Engineer: The target is a PIN domain-containing protein from Cyanophyceae, possibly just one domain of it: MAGNIKIVLDTCALIWWSLDPDKLSQKAKEACEQMEQKKNGLVPSIAVWEIAIKIKNRKLDLGVDIDDYIATLKRSEVVRIIPIDEEIWLDSVKLEC

The starting design is a 67-residue minibinder: MSELERFDAFLSAVLAMLARKIPRAGDGRAYLVGGNSVREISDRQFLEFLYSQAYDLREEVREMIAQ

Predicted starting complex, target first:
């Protein structure tokens, strides 16, 4: 359907929206409220990896178990975590410059 | 050291393919939301964001591997 708007969250916005929304600026909060209503959020899967690595390196503390955190995000259906699958892996070696 | 360079190049290729797979209608709009910012982004700007994110994680990966 033409005209669909997508909201892409960076890792900071993802964490704040899900766990500490008062830290979001007013504009970011408004964007996330629209995202909650329209269920049009996108999270690149690399953000999950960033969270996991930073927890392991003791630079980030979610305050909850990361597996439970990801499960809760998926259950909300507000955001879609965009996976890297075997089709992407195969297509990557066929990529032109 | 050269393994990390190969990993970085491979990650960049994977992210470029991922950016192409994110559905955007021809007149669709995308917004990148940070904690303190909201801006409309093109497909190319989204790819640039993914590359920057992967590039910044390089040092975190090096630290993790060195453990």
């Amino acid at each position: 359907m033409a005209g669909n708007i997508k909201i892409v969250l960076d890792t900071c916005a993802l964490i704040w929206w899900s766990l500490d929304p008062d830290k979001l600026s007013q504009k970011a909060k408004e964007a996330c409220e629209q995202m909650e209503q329209k269920k049009n959020g996108l999270v690149p899967s690399i953000a999950v990896w960033e969270i996991a690595i930073k927890i392991k390196n003791r630079k980030l503390d979610l305050g909850v178990d990361i597996d439970d955190y990801i499960a809760t995000l998926k259950r909300s259906e507000v955001v879609r975590i965009i996976p890297i699958d075997e089709e992407i892996w195969l297509d990557s070696v066929k990529l032109e410059c | 050291m050269s393994e990390l360079e190969r990993f970085d190049a491979f990650l960049s290729a994977v992210l470029a393919m991922l950016a192409r797979k994110i559905p955007r209608a021809g007149d669709g709009r995308a917004y990148l939301v940070g904690g303190n910012s909201v801006r409309e982004i093109s497909d190319r700007q989204f790819l640039e964001f993914l590359y920057s994110q992967a590039y910044d994680l390089r040092e975190e990966v090096r630290e993790m591997i060195a453990q």

How does it sit?

Analyst: Binder residues R29, Y31 and V33 pair backbone to backbone with the target's N4 to D10 stretch. The binder's first helix covers target W49, I84 and I88, and its second runs past target P44, I46 and E50. All structures and binding effects here are computed from modelled interfaces, not measured.

Engineer: The first trial is L15N/R29L. Binder L15 has no steady target contact, while R29 pairs with the backbone of target N4 and K6. Does this reduce predicted affinity?

Analyst: Yes, it reduces it. No reliable pose emerges, so contacts cannot explain the loss.

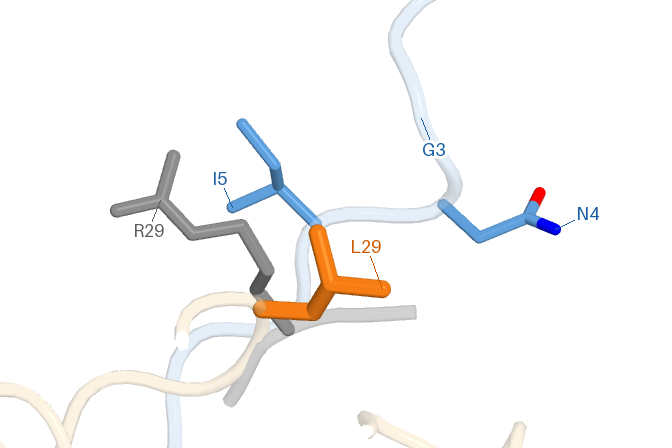
R29L near target G3, N4 and I5, with the old side chain gray, the new one orange and target residues blue. In every panel, a dashed line is a polar contact in that particular model; a bond that most other predictions lack is treated as absent in the text.

Engineer: Next is V33L/L57F/E60Q. V33 rests against target I7, L9 and A28, L57 against target I46 and E50, and E60 bonds to target N57 and K59. What happens to the complex's predicted strength?

Analyst: It weakens. The binder's placement is uncertain, and no single mutation can be blamed.

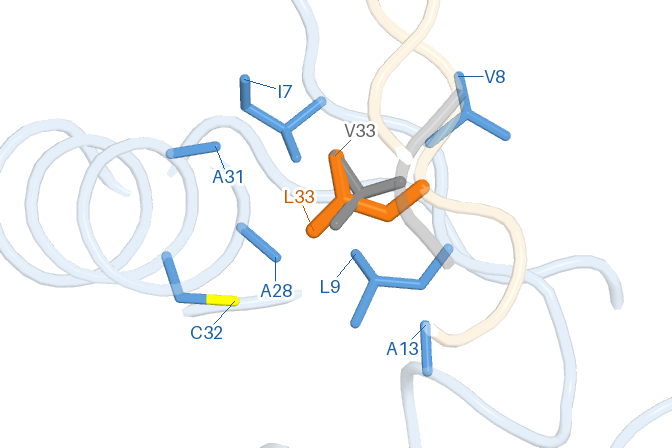
V33L among target I7, L9, A13 and A28.

Engineer: K21R/V33L pairs that strand mutation with one at K21, which forms a salt bridge with target E87 and touches I88. Say whether it raises predicted binding.

Analyst: It doesn't; binding is about flat. R21 adds a bridge to target D85 and L33 reaches target A13, but binder G35 loses its backbone bond to target S25. Gains and losses may cancel.

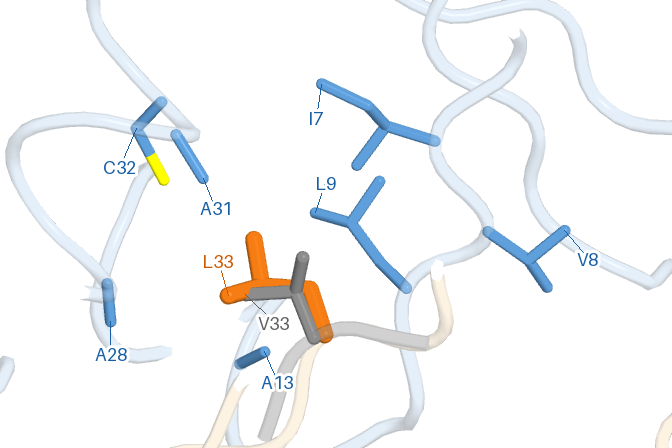
V33L beside target L9, A13, A28 and A31.

Engineer: In R20L/N36Q, R20 has no steady partner and loop residue N36 grazes target W16, K23 and S25. What does this do to predicted binding?

Analyst: Nothing notable. L20 meets target L95 and Q36 bonds to target K23's backbone, but these contacts may be too peripheral to matter.

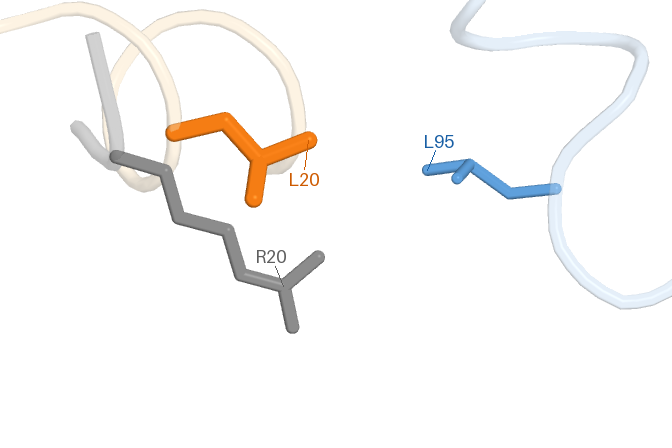
R20L beside target L95.

Engineer: I22A/V33Y shrinks I22, which touches target I82, and enlarges V33 beside target L9 and A28. Is predicted binding better, or not?

Analyst: Not. It's worse, with no dependable pose. Tyrosine may crowd the strand, or alanine may give up useful packing.

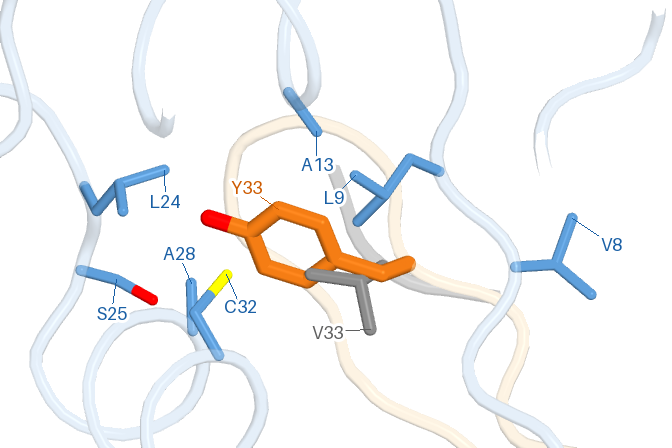
V33Y near target L9, A13, L24 and A28.

Engineer: With L32D/G35R, strand residue L32 starts against target V8, and loop residue G35 bonds to target S25's backbone. Does this improve predicted recognition?

Analyst: Yes, greatly, and it becomes the baseline. D32 only brushes target V8 and D10. R35 keeps the backbone bond, lies against target W16 and L24, and bonds to target K23's backbone. The pose shifts, bringing binder L4, F7 and V14 onto target K56, I53 and W49, respectively. That repacking may drive the gain, though either mutation could cause it.

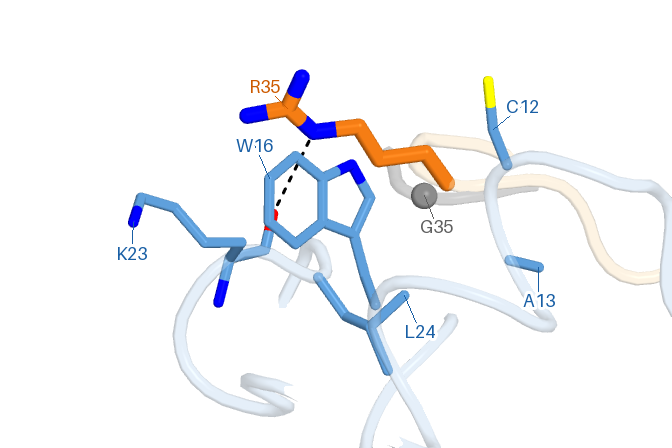
G35R near target W16, K23 and L24.

Engineer: D32L/R35G/Q53R reverts both and replaces Q53, which now touches target I46 from the second helix. Does it reduce predicted affinity?

Analyst: Yes, sharply. R53 forms a salt bridge with target E50 but sits near the like charge of target K54. The pose shifts, R35's side-chain contacts vanish, and binder F7 leaves target W49 and I53. The reversions probably undo the favorable seating.

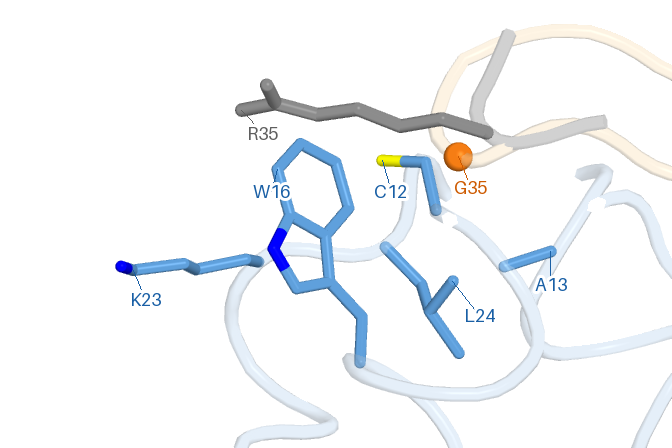
R35G near target W16, K23 and L24.

Engineer: V33A/R35G trims V33, which contacts target I7, L9, A28 and A31, and removes the arginine lying on target W16 and L24. What does that do to the modelled complex's strength?

Analyst: It weakens it greatly, leaving no trustworthy pose. Alanine may be too small for valine's hydrophobic pocket.

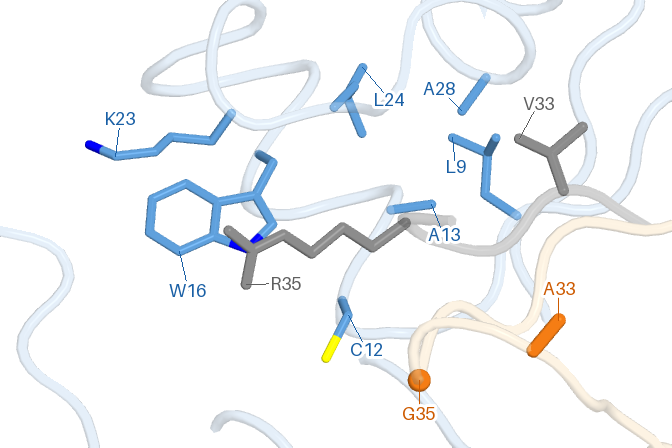
V33A/R35G laid onto the baseline's pose, near target L9, W16, L24 and A28.

Engineer: D32L/V33A/R35G makes the same cuts and also reverts D32, which skims target V8 and D10. Say whether it raises predicted binding.

Analyst: It doesn't; it lowers it steeply. L32 regains target V8, and A33 keeps the strand's backbone bonds but loses valine's packing. The pose shifts, and binder F7 again leaves target W49 and I53. Strand pairing alone seems insufficient.

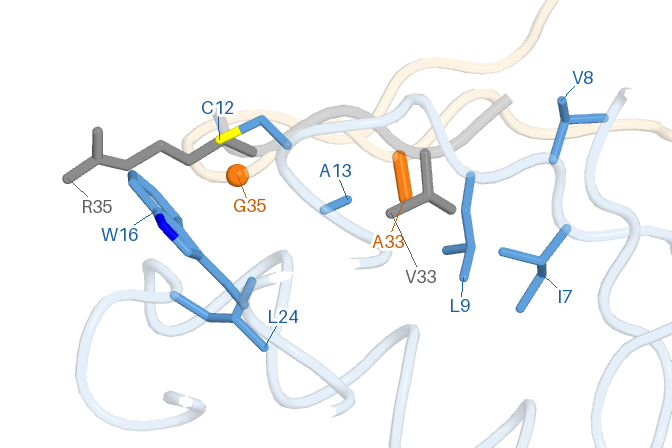
R35G and V33A near target I7, L9, W16 and L24.

Engineer: In Y31F/F46Y, Y31 lies on target I5, while second-helix F46 nestles among target V8, P44, I88 and L90. What happens to predicted binding?

Analyst: It weakens greatly. F31 keeps tyrosine's contacts, but Y46 retains only target V8, and binder D43 loses its packing on target W89 and its bond to L90. A hydroxyl in that nonpolar pocket is the likelier problem, though it isn't tested alone.

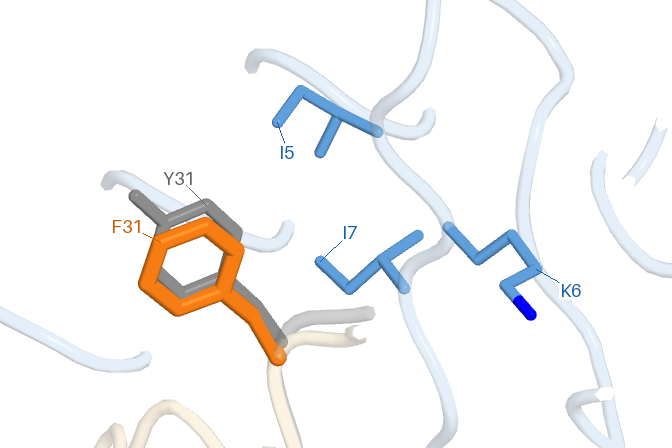
Y31F beside target I5, K6 and I7.

Engineer: Take F10I/K21L/R35S. F10 touches target W49, K21 lies along target I88 and W89 and bonds to E86's backbone, and R35 covers target W16 and L24. Is predicted binding better, or not?

Analyst: Not. It's far worse. I10 still meets target W49 and S35 finds target C12, but the arginine's packing is gone and L21 merely grazes target W89. Losing lysine's reach and polar tip may contribute.

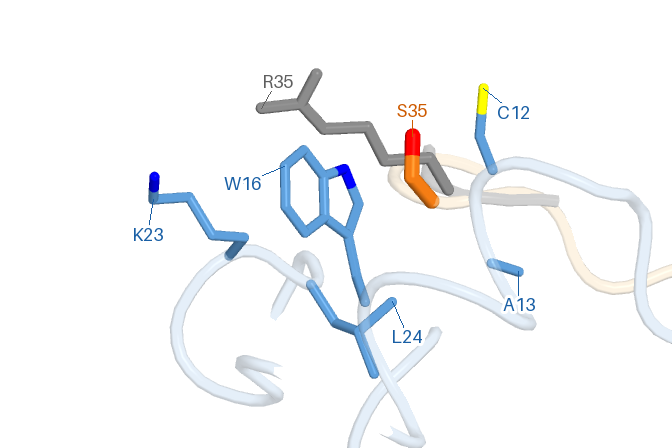
R35S near target C12, W16, K23 and L24.

Engineer: L18F/K21F/Y31F puts phenylalanine at L18, which skims target I84, at that same lysine, and at Y31 beside target I5. Does predicted recognition improve?

Analyst: No, it worsens greatly. With no reliable pose, crowding along the first helix is only a guess.

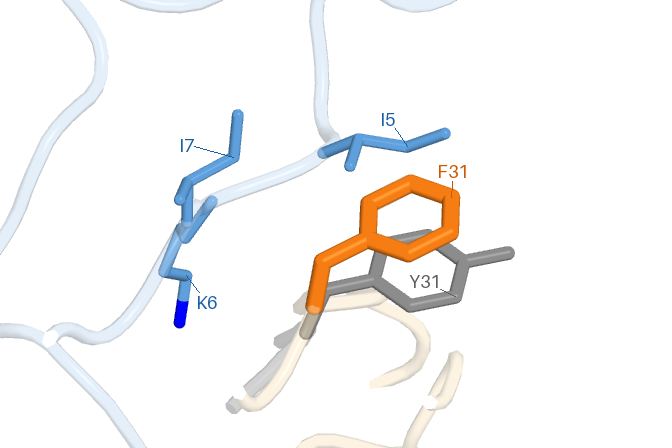
Y31F alongside target I5, K6 and I7.

Engineer: In S12N/R35G/Q53R, S12 has no steady target contact, R35 covers target W16 and L24, and Q53 touches target I46. Does this reduce predicted affinity?

Analyst: No, it raises it, and this becomes the baseline, retaining D32. N12 finds no steady partner, and G35 keeps only the backbone bond to target S25. R53 stays on target I46, hydrogen-bonds to T11 and forms a salt bridge with E50, a plausible source of the gain. So R35 is dispensable here. The much poorer D32L/R35G/Q53R variant differs only at positions 12 and 32, suggesting that D32 matters, though its sparse contacts don't show why.

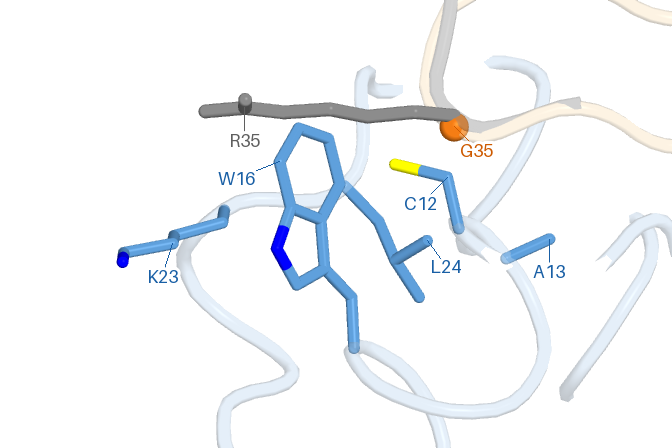
R35G beside target C12, W16, K23 and L24.

Engineer: F7L/K21L alters the first helix, where F7 touches target W49 and I53 and K21 engages target E86, I88 and W89. What does it do to the complex's predicted strength?

Analyst: It weakens it severely. L7 keeps only target I53, L21 has no steady contact, and binder L11 loses target W49. Leucine may lack the reach for either job.

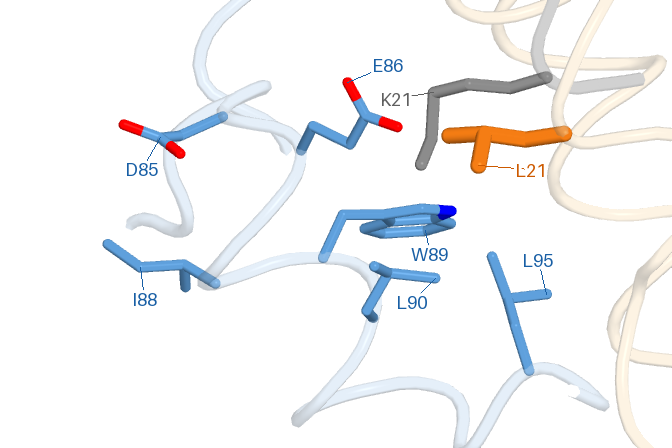
K21L near target E86, I88 and W89.

Engineer: R24N/F46L/R53M changes loop residue R24, which brushes target W89, along with F46 in its pocket and R53 at target T11, I46 and E50. Say whether it raises predicted binding.

Analyst: It doesn't; binding falls a long way. N24 has no steady partner, L46 keeps only target V8, and M53 touches target I46 and A47 without arginine's polar bonds. An underfilled pocket and the missing salt bridge could both count.

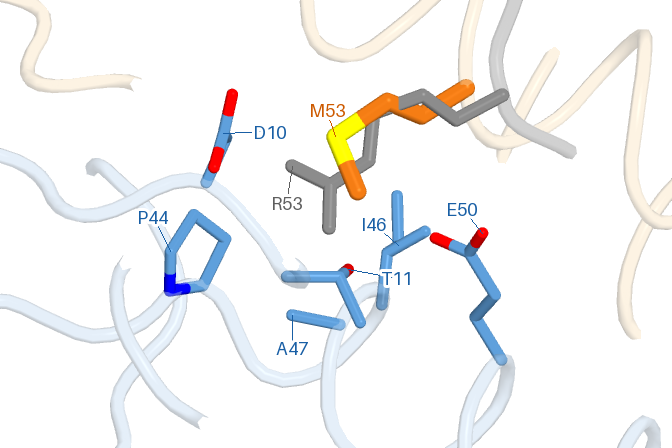
R53M near target T11, I46, A47 and E50.

Engineer: Now K21R/V33L on this baseline, with K21 at target E86, I88 and W89, and V33 among target I7, L9, A28 and A31. What does it do to predicted binding?

Analyst: It weakens it greatly. R21 switches to target D85, while L33 loses its strand pairing and only skims target V8. The same pair is neutral in the starting design, so the shifted pose may leave less room for larger side chains.

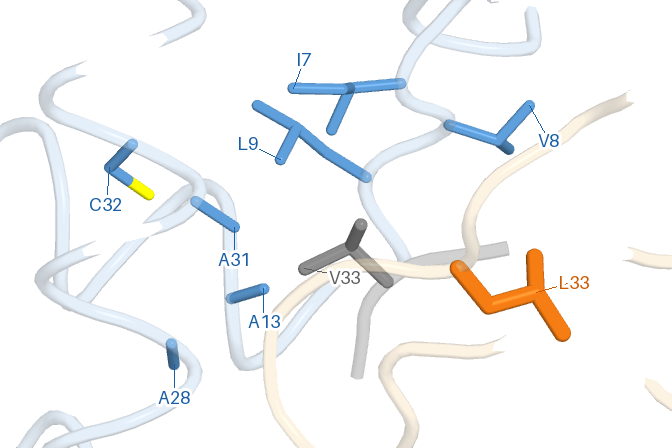
V33L among target I7, V8, L9, A28 and A31.

Engineer: In M17L/R24L/L47F, M17 spans target I84, D85 and E86, while R24 grazes target W89 and L47 rests on it. Does predicted recognition improve?

Analyst: No, it gets much worse. L17 loses target I84, and neither L24 nor F47 holds a steady contact. The grip on this target loop probably loosens.

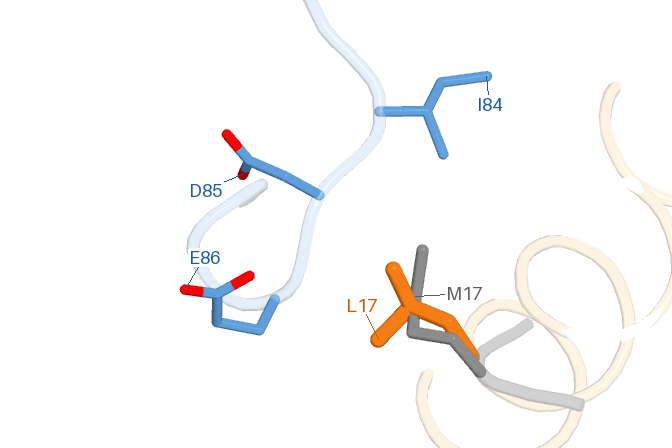
M17L beside target I84, D85 and E86.

Engineer: Which design is best overall?

Analyst: The starting design plus S12N/L32D/Q53R, predicted to bind far better than the start, with a confidently modelled interface: MSELERFDAFLNAVLAMLARKIPRAGDGRAYDVGGNSVREISDRQFLEFLYSRAYDLREEVREMIAQ

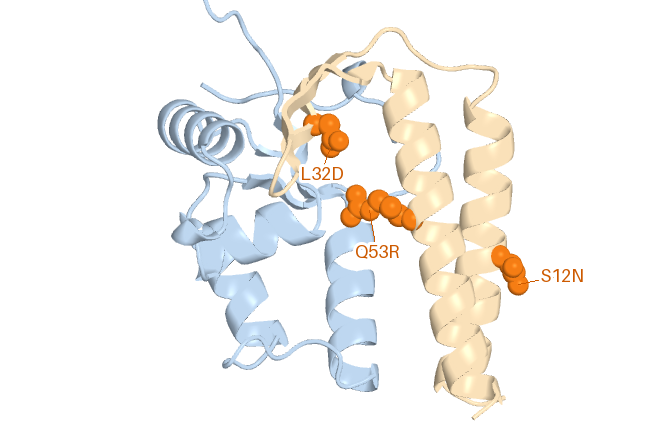
The whole complex, with the target pale blue, the binder pale orange and the S12N/L32D/Q53R side chains as orange spheres.

Engineer: What does this target want from a binder?

Analyst: The predictions favor a binder strand paired with target K6, V8 and D10, with compact V33 in the neighboring pocket. They favor hydrophobic binder residues F7, F10, L11, V14 and L57 around target W49, and F46 among target V8, P44, I88 and L90. Long, flexible M17 and K21, together with L47, hold the target's I84 to W89 loop. Binder R53 complements target E50, and binder E60 complements target K54 and K59. Aspartate appears preferable to leucine at binder position 32, while glycine suffices at 35.

They disfavor variants that resize V33, give F46 a hydroxyl or shrink it, shrink F7, or make K21 hydrophobic. Every trial combines mutations, so these preferences remain inferences, and a change tolerated in one pose may be costly in another.